Side-chain replacements in a nanobody directed against Vibrio RsbS

The surface that the nanobody covered on RsbS, the RsbT antagonist protein of Vibrio, comprised a largely hydrophobic helix bearing an aspartate, the loops beside it, and a short strand carrying basic residues. All structures were computed, and every effect on binding was inferred from a prediction model's assessment of the interface rather than measured.

Target sequence: MSNTPADMIKVVVHDMSRCLIVPIQEELSVDDAKRVQEVLLDKLGARHVKGVVIDFSGVDIVDSSLWNVFIKLVNMVKVMGSRAAITGLSPGIIASMIDSNMDIGGLTTKRNMEEALEYLRSH

Starting nanobody sequence: EVQLVESGGGLVQPGRSLTLSCAASGFLDDFNFLGWYRQAPGKQRELVAAIFLGLPHMADSVKGRFTISRDNAKNSIYLQMNSLRPEDTALYYCAAWLQSTGKTYWGQGTQVTVSS

The predicted pose of the binder on its target:
């Protein structure tokens, strides 16, 4: 059995760009977020990781608790010396975050996975 | 520092058109999100239209009637409002999000009143 609760939170390695991909699911719990962080820390410790893509394409609604998890993940990636790109955010999600004064500072956002990977690969 | 100033609001009859303008003191090229929000009396502020990562988005309530555009040479964004209805009556705000600093900026608003 290759699928455990921790493995349901998938961090995918993209061979050509050497990027980690973190797909976000709309039902992510606090415990799930801690598991994502642990997996990400382990993989970022490996050499030659160019960056991390956090993919929101599976998410229609982002509340403040989910957003706080991702702010922490982005900060962790930066502290580890890597870069992060966000993709898959809808205009409605961004508009809601702005209206709610959520901290969205310092985020590099891209339209889709292809643009995010190209951004990280070209550096 | 970026300042946003809205203009073009006023009193109009149902079915008529208005164009709102939002002039920015800084370069709009640096912003990932440029949008129009509105707030009617006693209601929550809501998104009307936005340009996000270069792509326009319209709220369902105004789709087909309103259009958002930007003019980088004039450092401005516009909201073209056609076929206005009384329920479009609101204070309209321009908002922008600057990626490099993460800061958001809001204008002071321009009133649109649609009344027969």
């Amino acid at each position: 059995m290759s699928n455990t609760p921790a493995d349901m939170i998938k961090v995918v390695v993209h061979d050509m760009s050497r990027c980690l991909i973190v797909p976000i699911q709309e039902e992510l719990s606090v415990d799930d977020a801690k598991r994502v962080q642990e997996v990400l820390l382990d993989k970022l410790g490996a050499r030659h990781v160019k960056g991390v893509v956090i993919d929101f394409s599976g998410v229609d609604i982002v509340d403040s608790s989910l957003w706080n998890v991702f702010i922490k993940l982005v900060n962790m990636v930066k502290v580890m010396g890597s870069r992060a790109a966000i993709t898959g955010l809808s205009p409605g999600i961004i508009a809601s975050m702005i209206d709610s004064n959520m901290d969205i500072g310092g985020l590099t956002t891209k339209r889709n996975m292809e643009e995010a990977l190209e951004y990280l690969r070209s550096h | 520092e970026v300042q946003l100033v809205e203009s073009g609001g006023g009193l109009v009859q149902p079915g008529r058109s208005l164009t709102l303008s939002c002039a920015a003191s800084g370069f709009l090229d640096d912003f990932n999100f440029l949008g129009w929000y509105r707030q009617a009396p006693g209601k929550q502020r809501e998104l009307v239209a936005a340009i996000f990562l270069g792509l326009p988005h319209m709220a369902d309530s105004v789709k087909g009637r309103f259009t958002i555009s930007r003019d980088n040479a004039k450092n401005s964004i516009y909201l073209q409002m056609n076929s206005l209805r009384p329920e479009d009556t609101a204070l309209y705000y321009c908002a922008a999000w600057l990626q490099s600093t993460g800061k958001t900026y809001w204008g002071q608003g321009t009133q649109v009143t649609v009344s027969s």

Residues were numbered sequentially along each chain, without an antibody numbering scheme. In the starting model, binder F33, Y37, L47, F52, H57, W97, T104 and W106 lay against the target helix, and binder R45 formed a salt bridge with its D99. Binder N32, L53 and L55 met the strand. Each variant was compared with its parent, the best design up to that point.

1. W97T with K103S likely disfavored complex formation, and strongly so. In CDR3, binder W97 had rested against target I98, I104 and T109, whereas K103 had no stable contact. The variant could not be placed reliably, but losing the broad indole may have left that patch poorly covered in this sequence context.

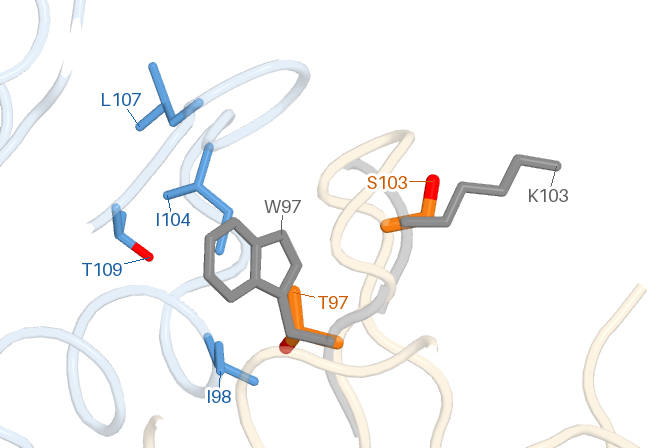
W97T and K103S are overlaid on the parent's pose near target I98, I104, L107 and T109, with old side chains gray, new ones orange and target residues blue. Dashes in these pictures mark polar contacts in a single prediction; the description keeps to bonds found in a majority of the models.

2. For H57A, W97T and K103S, the prediction was a large setback. Besides losing the indole, the binder gave up the CDR2 histidine ring that had met target P91. No dependable pose emerged, and the small methyl group of alanine evidently did not rescue the other two replacements.

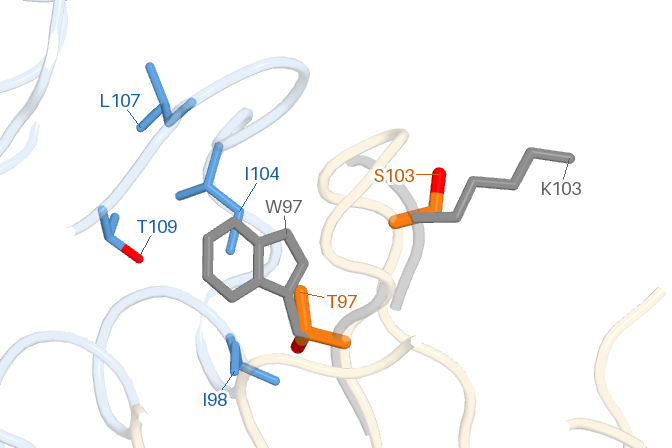
W97T and K103S are superimposed on the parent's pose beside target I98, I104, L107 and T109.

3. The G102I and T104S variant looked like a worse binder than the parent in the model. Binder G102 had grazed target G105 and G106, and binder T104 had leaned on target I98. The new contacts were uncertain, although isoleucine may have restricted CDR3 while serine removed a useful methyl group.

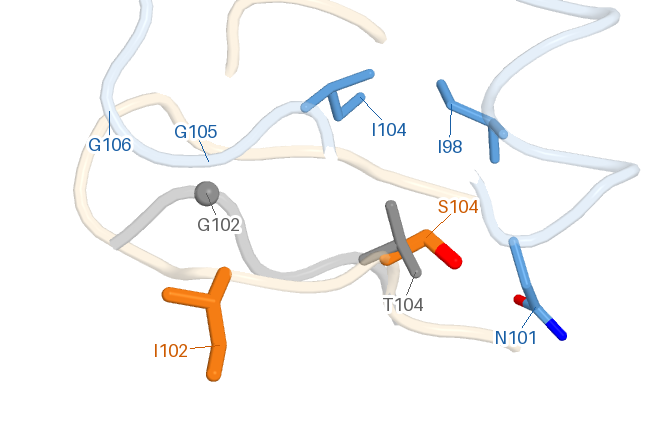
G102I and T104S appear on the parent's pose with target I98, G105 and G106.

4. In the N32T and H57F variant, predicted recognition of the target was far poorer than in the parent. Binder N32 in CDR1 had hydrogen-bonded to target T109, and binder H57 had contacted target P91. Threonine has a shorter polar reach and phenylalanine a larger ring, but without a trustworthy structure neither could be blamed.

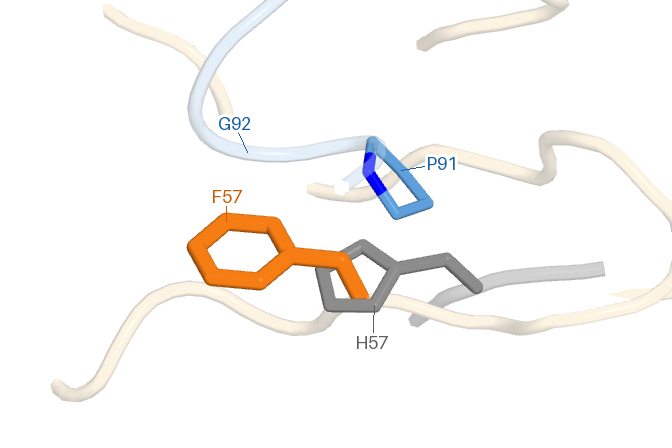
H57F is shown beside target P91 and G92.

5. Had F33L and L53E been adopted, the parent would have been much the better predicted binder. Binder F33 had covered target I94, A95 and I98, while binder L53 had lain along target T109, K110 and R111, with a backbone hydrogen bond to R111. Glutamate might seem suited to that basic strand, yet the variant found no clear placement, perhaps because nonpolar packing was lost.

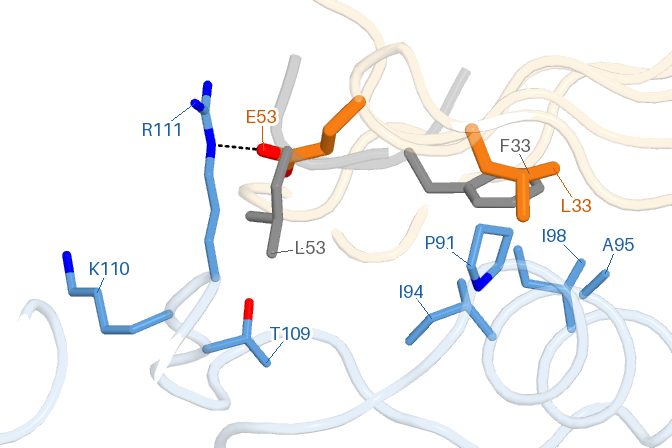
F33L and L53E are shown with target I94, A95, I98 and T109 to R111.

6. W97T with Q99D was predicted to disfavor complex formation severely. Binder W97 had spanned target I98, I104 and T109, and binder Q99 had reached target L107 and T108. The resulting geometry was unresolved, though a short, charged aspartate would plausibly be a poor neighbor for leucine.

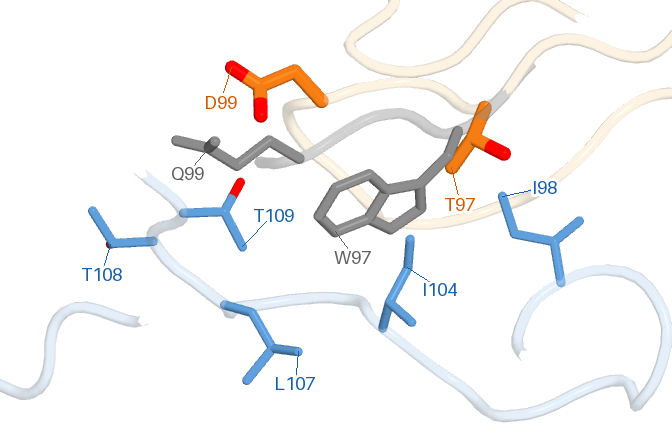
W97T and Q99D are drawn near target I98, I104 and L107 to T109.

7. For L98D and T104V, the computed result was a setback. Binder L98 had made no persistent contact, while binder T104 had adjoined target I98. Valine keeps the shape of threonine and should suit isoleucine, so the old contacts did not explain the loss, and new ones could not be assigned. The aspartate may have disturbed CDR3 itself.

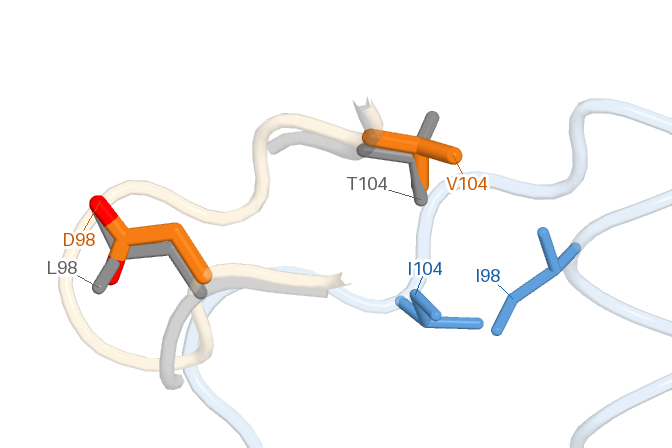
T104V and L98D are shown with target I98 and I104.

8. The L53T, L55I and G102I variant looked like a far weaker binder than the parent in the prediction. Binder L53 had followed the target strand, L55 had met its R111, and G102 had skimmed target G105 and G106. All three new side chains branch close to the backbone and might have strained the loops, although no firm pose supported this.

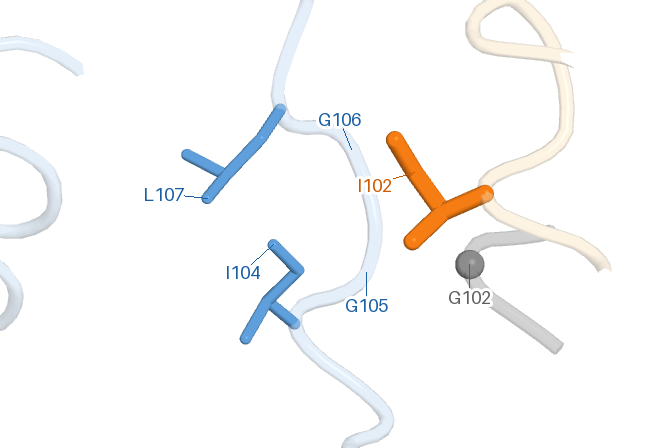
G102I is drawn beside target I104 to L107.

9. With F33I, H57Y and G102L, modelled recognition was much poorer than in the parent. The binder lost an aromatic ring over target I94, A95 and I98, and gained bulk near target P91 and the G105 and G106 loop. Any of these could have spoiled the fit, which the model left undefined.

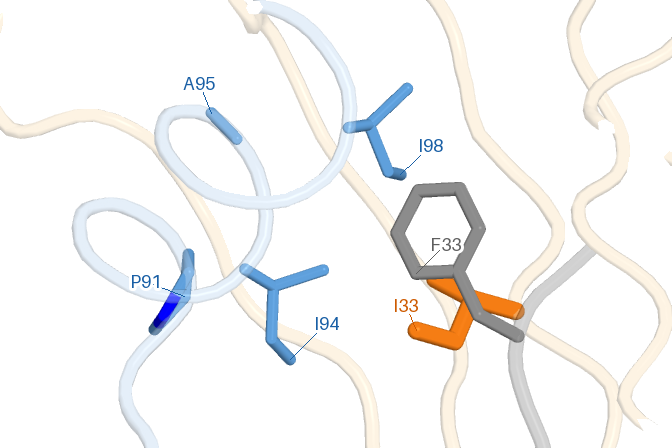
F33I is shown against target P91, I94, A95 and I98.

10. Had F33N, G54L and T101S gone ahead, the parent would have been expected to bind far better. Binder G54 had only brushed target R111, and binder T101 had no lasting contact. A polar amide in place of the F33 ring on the hydrophobic helix was a plausible cause, but it was not isolated and the variant's orientation was uncertain.

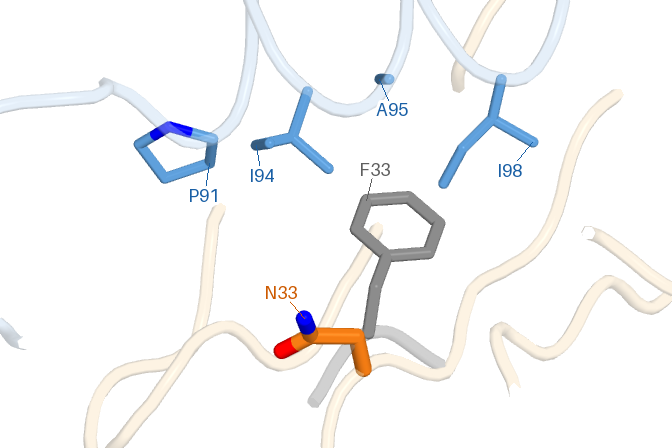
F33N is overlaid on the parent's pose near target P91, I94, A95 and I98.

11. W97P, Q99G and G102Y together likely disfavored complex formation by a wide margin. They removed side chains that had contacted target I98, I104 and L107 to T109, and added a ring near target G105. Moving glycine and introducing proline may also have reshaped CDR3, though no credible complex was obtained.

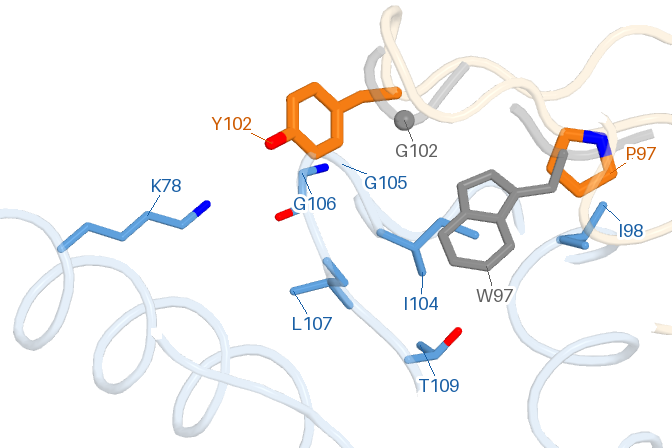
G102Y and W97P appear on the parent's pose with target I98, I104 to L107, and T109.

12. For F33Y and F52Y, the prediction was a setback. Binder F33 had sat on target I94, A95 and I98, and binder F52 on target L89, S90, P91 and I94. Burying a hydroxyl without a partner is costly and might explain the result, although the tyrosines could not be located with confidence. The starting design remained the parent.

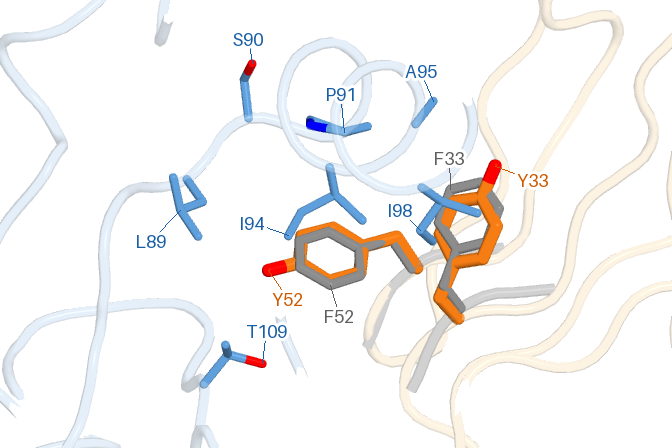
F52Y and F33Y are drawn with target L89 to P91, I94, A95 and I98.

13. The H57V, W97T and K103S variant looked like a better binder than the parent in the model, and became the new parent. The pose shifted, with binder V57 resting on target I94 whereas H57 had met P91. Binder T97 only grazed target I98, and S103, like the lysine before it, made no consistent contact. Binder N32 exchanged its hydrogen bond to target T109 for packing against target I104, and binder L47 gained target P91 and I94. Target A95 lost its contact with binder F33 and its backbone hydrogen bond to binder Y37. Variants 1 and 2 differed from this one only at position 57, so valine was decisive in this background. Its compact, branched side chain may have supported a pose that no longer needed the indole, although H57V was not tried alone.

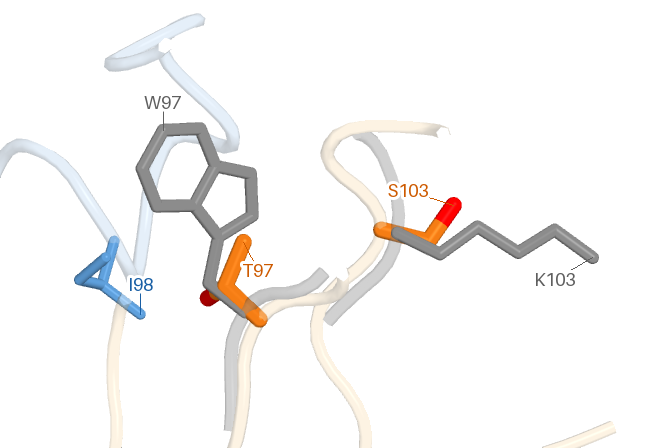
W97T and K103S are shown near target I98, with the earlier binder superimposed on the variant's pose.

14. In the F52R, P56Y and V57L variant, predicted recognition was far poorer than in the new parent. Binder F52 had nestled among target L89, I94, I104 and T109, while V57 had met target I94 and P56 had lightly touched target R111. No reliable arrangement was found. Arginine probably suited that mostly nonpolar patch badly, though the other replacements may have contributed.

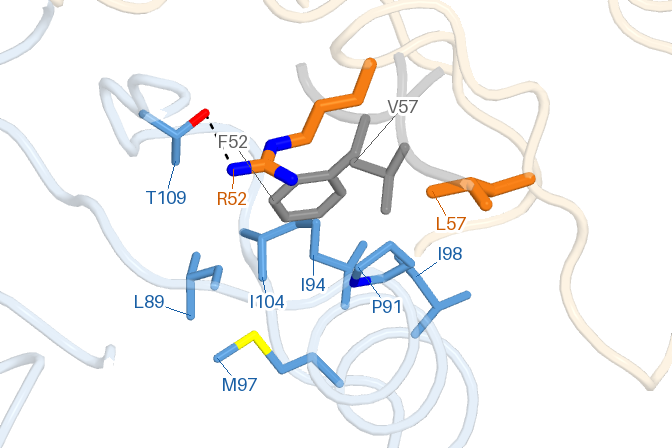
F52R and V57L are drawn among target L89, I94, M97, I104 and T109.

15. Had N32D, A59S and T104D been kept, the parent would have been by far the better computed binder. Binder N32 and T104 had lain against target I104 and I98, respectively, with binder A59 at the edge of target P91. The new contacts were indeterminate, but carboxylates beside these isoleucines would presumably shed water with little compensation.

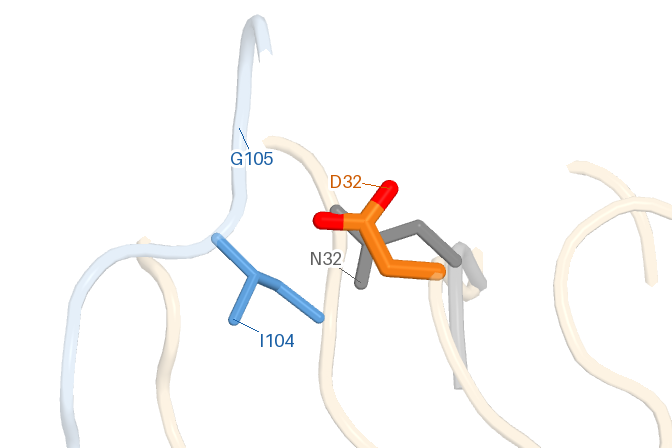
N32D is overlaid on the parent's pose beside target I104 and G105.

16. P56E with A59L likely favored complex formation, and both were carried forward. Binder P56 had just reached target R111, whereas E56 had no steady partner, so there was no salt bridge to credit. Binder L59, like the alanine, only brushed target P91. These contacts did not explain the gain, and neither replacement was tested separately.

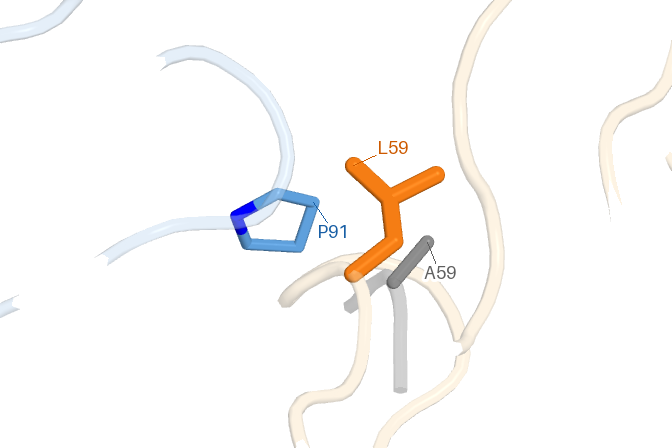
A59L is shown beside target P91.

The best design overall was variant 16, carrying P56E, H57V, A59L, W97T and K103S. It was predicted to bind far better than the start, and its interface was modelled with moderate confidence.

Final nanobody sequence: EVQLVESGGGLVQPGRSLTLSCAASGFLDDFNFLGWYRQAPGKQRELVAAIFLGLEVMLDSVKGRFTISRDNAKNSIYLQMNSLRPEDTALYYCAATLQSTGSTYWGQGTQVTVSS

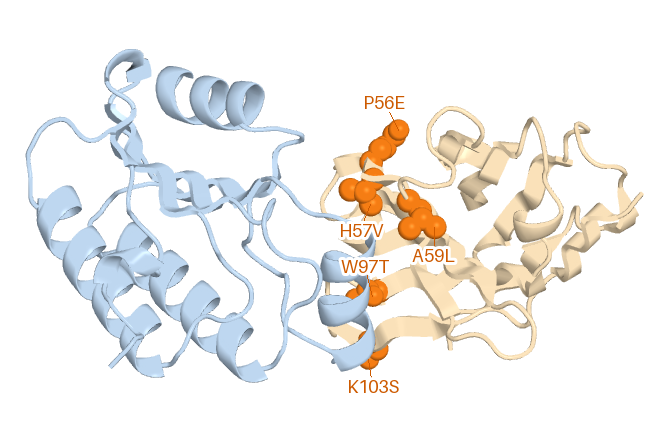
The final complex is shown with the target pale blue, the binder pale orange and the side chains that differ from the start as orange spheres.

Taken together, the predictions favored a hydrophobic binder face with a polar anchor. Binder F33 covered target I94 and I98, and binder F52 spanned target L89, I94, M97, I104 and T109. Aliphatic side chains surrounded these rings, with binder L47 and V57 on the helix, L53 on target I104, L107 and T109, and L55 along target K110 and R111. The anchor was target D99, which took a hydrogen bond from binder Y37 and a salt bridge from binder R45, although neither binder residue was varied. Uncharged binder N32 and T104 met target I104 and I98, respectively.

Alongside binder T97 and S103, the predictions preferred valine at 57 to histidine or alanine, and they favored E56 and L59 as a pair. They disfavored combinations that replaced binder F33 or F52, put charge at binder positions 32, 52, 53, 99 or 104, or enlarged binder G102, although none of these changes was assessed on its own.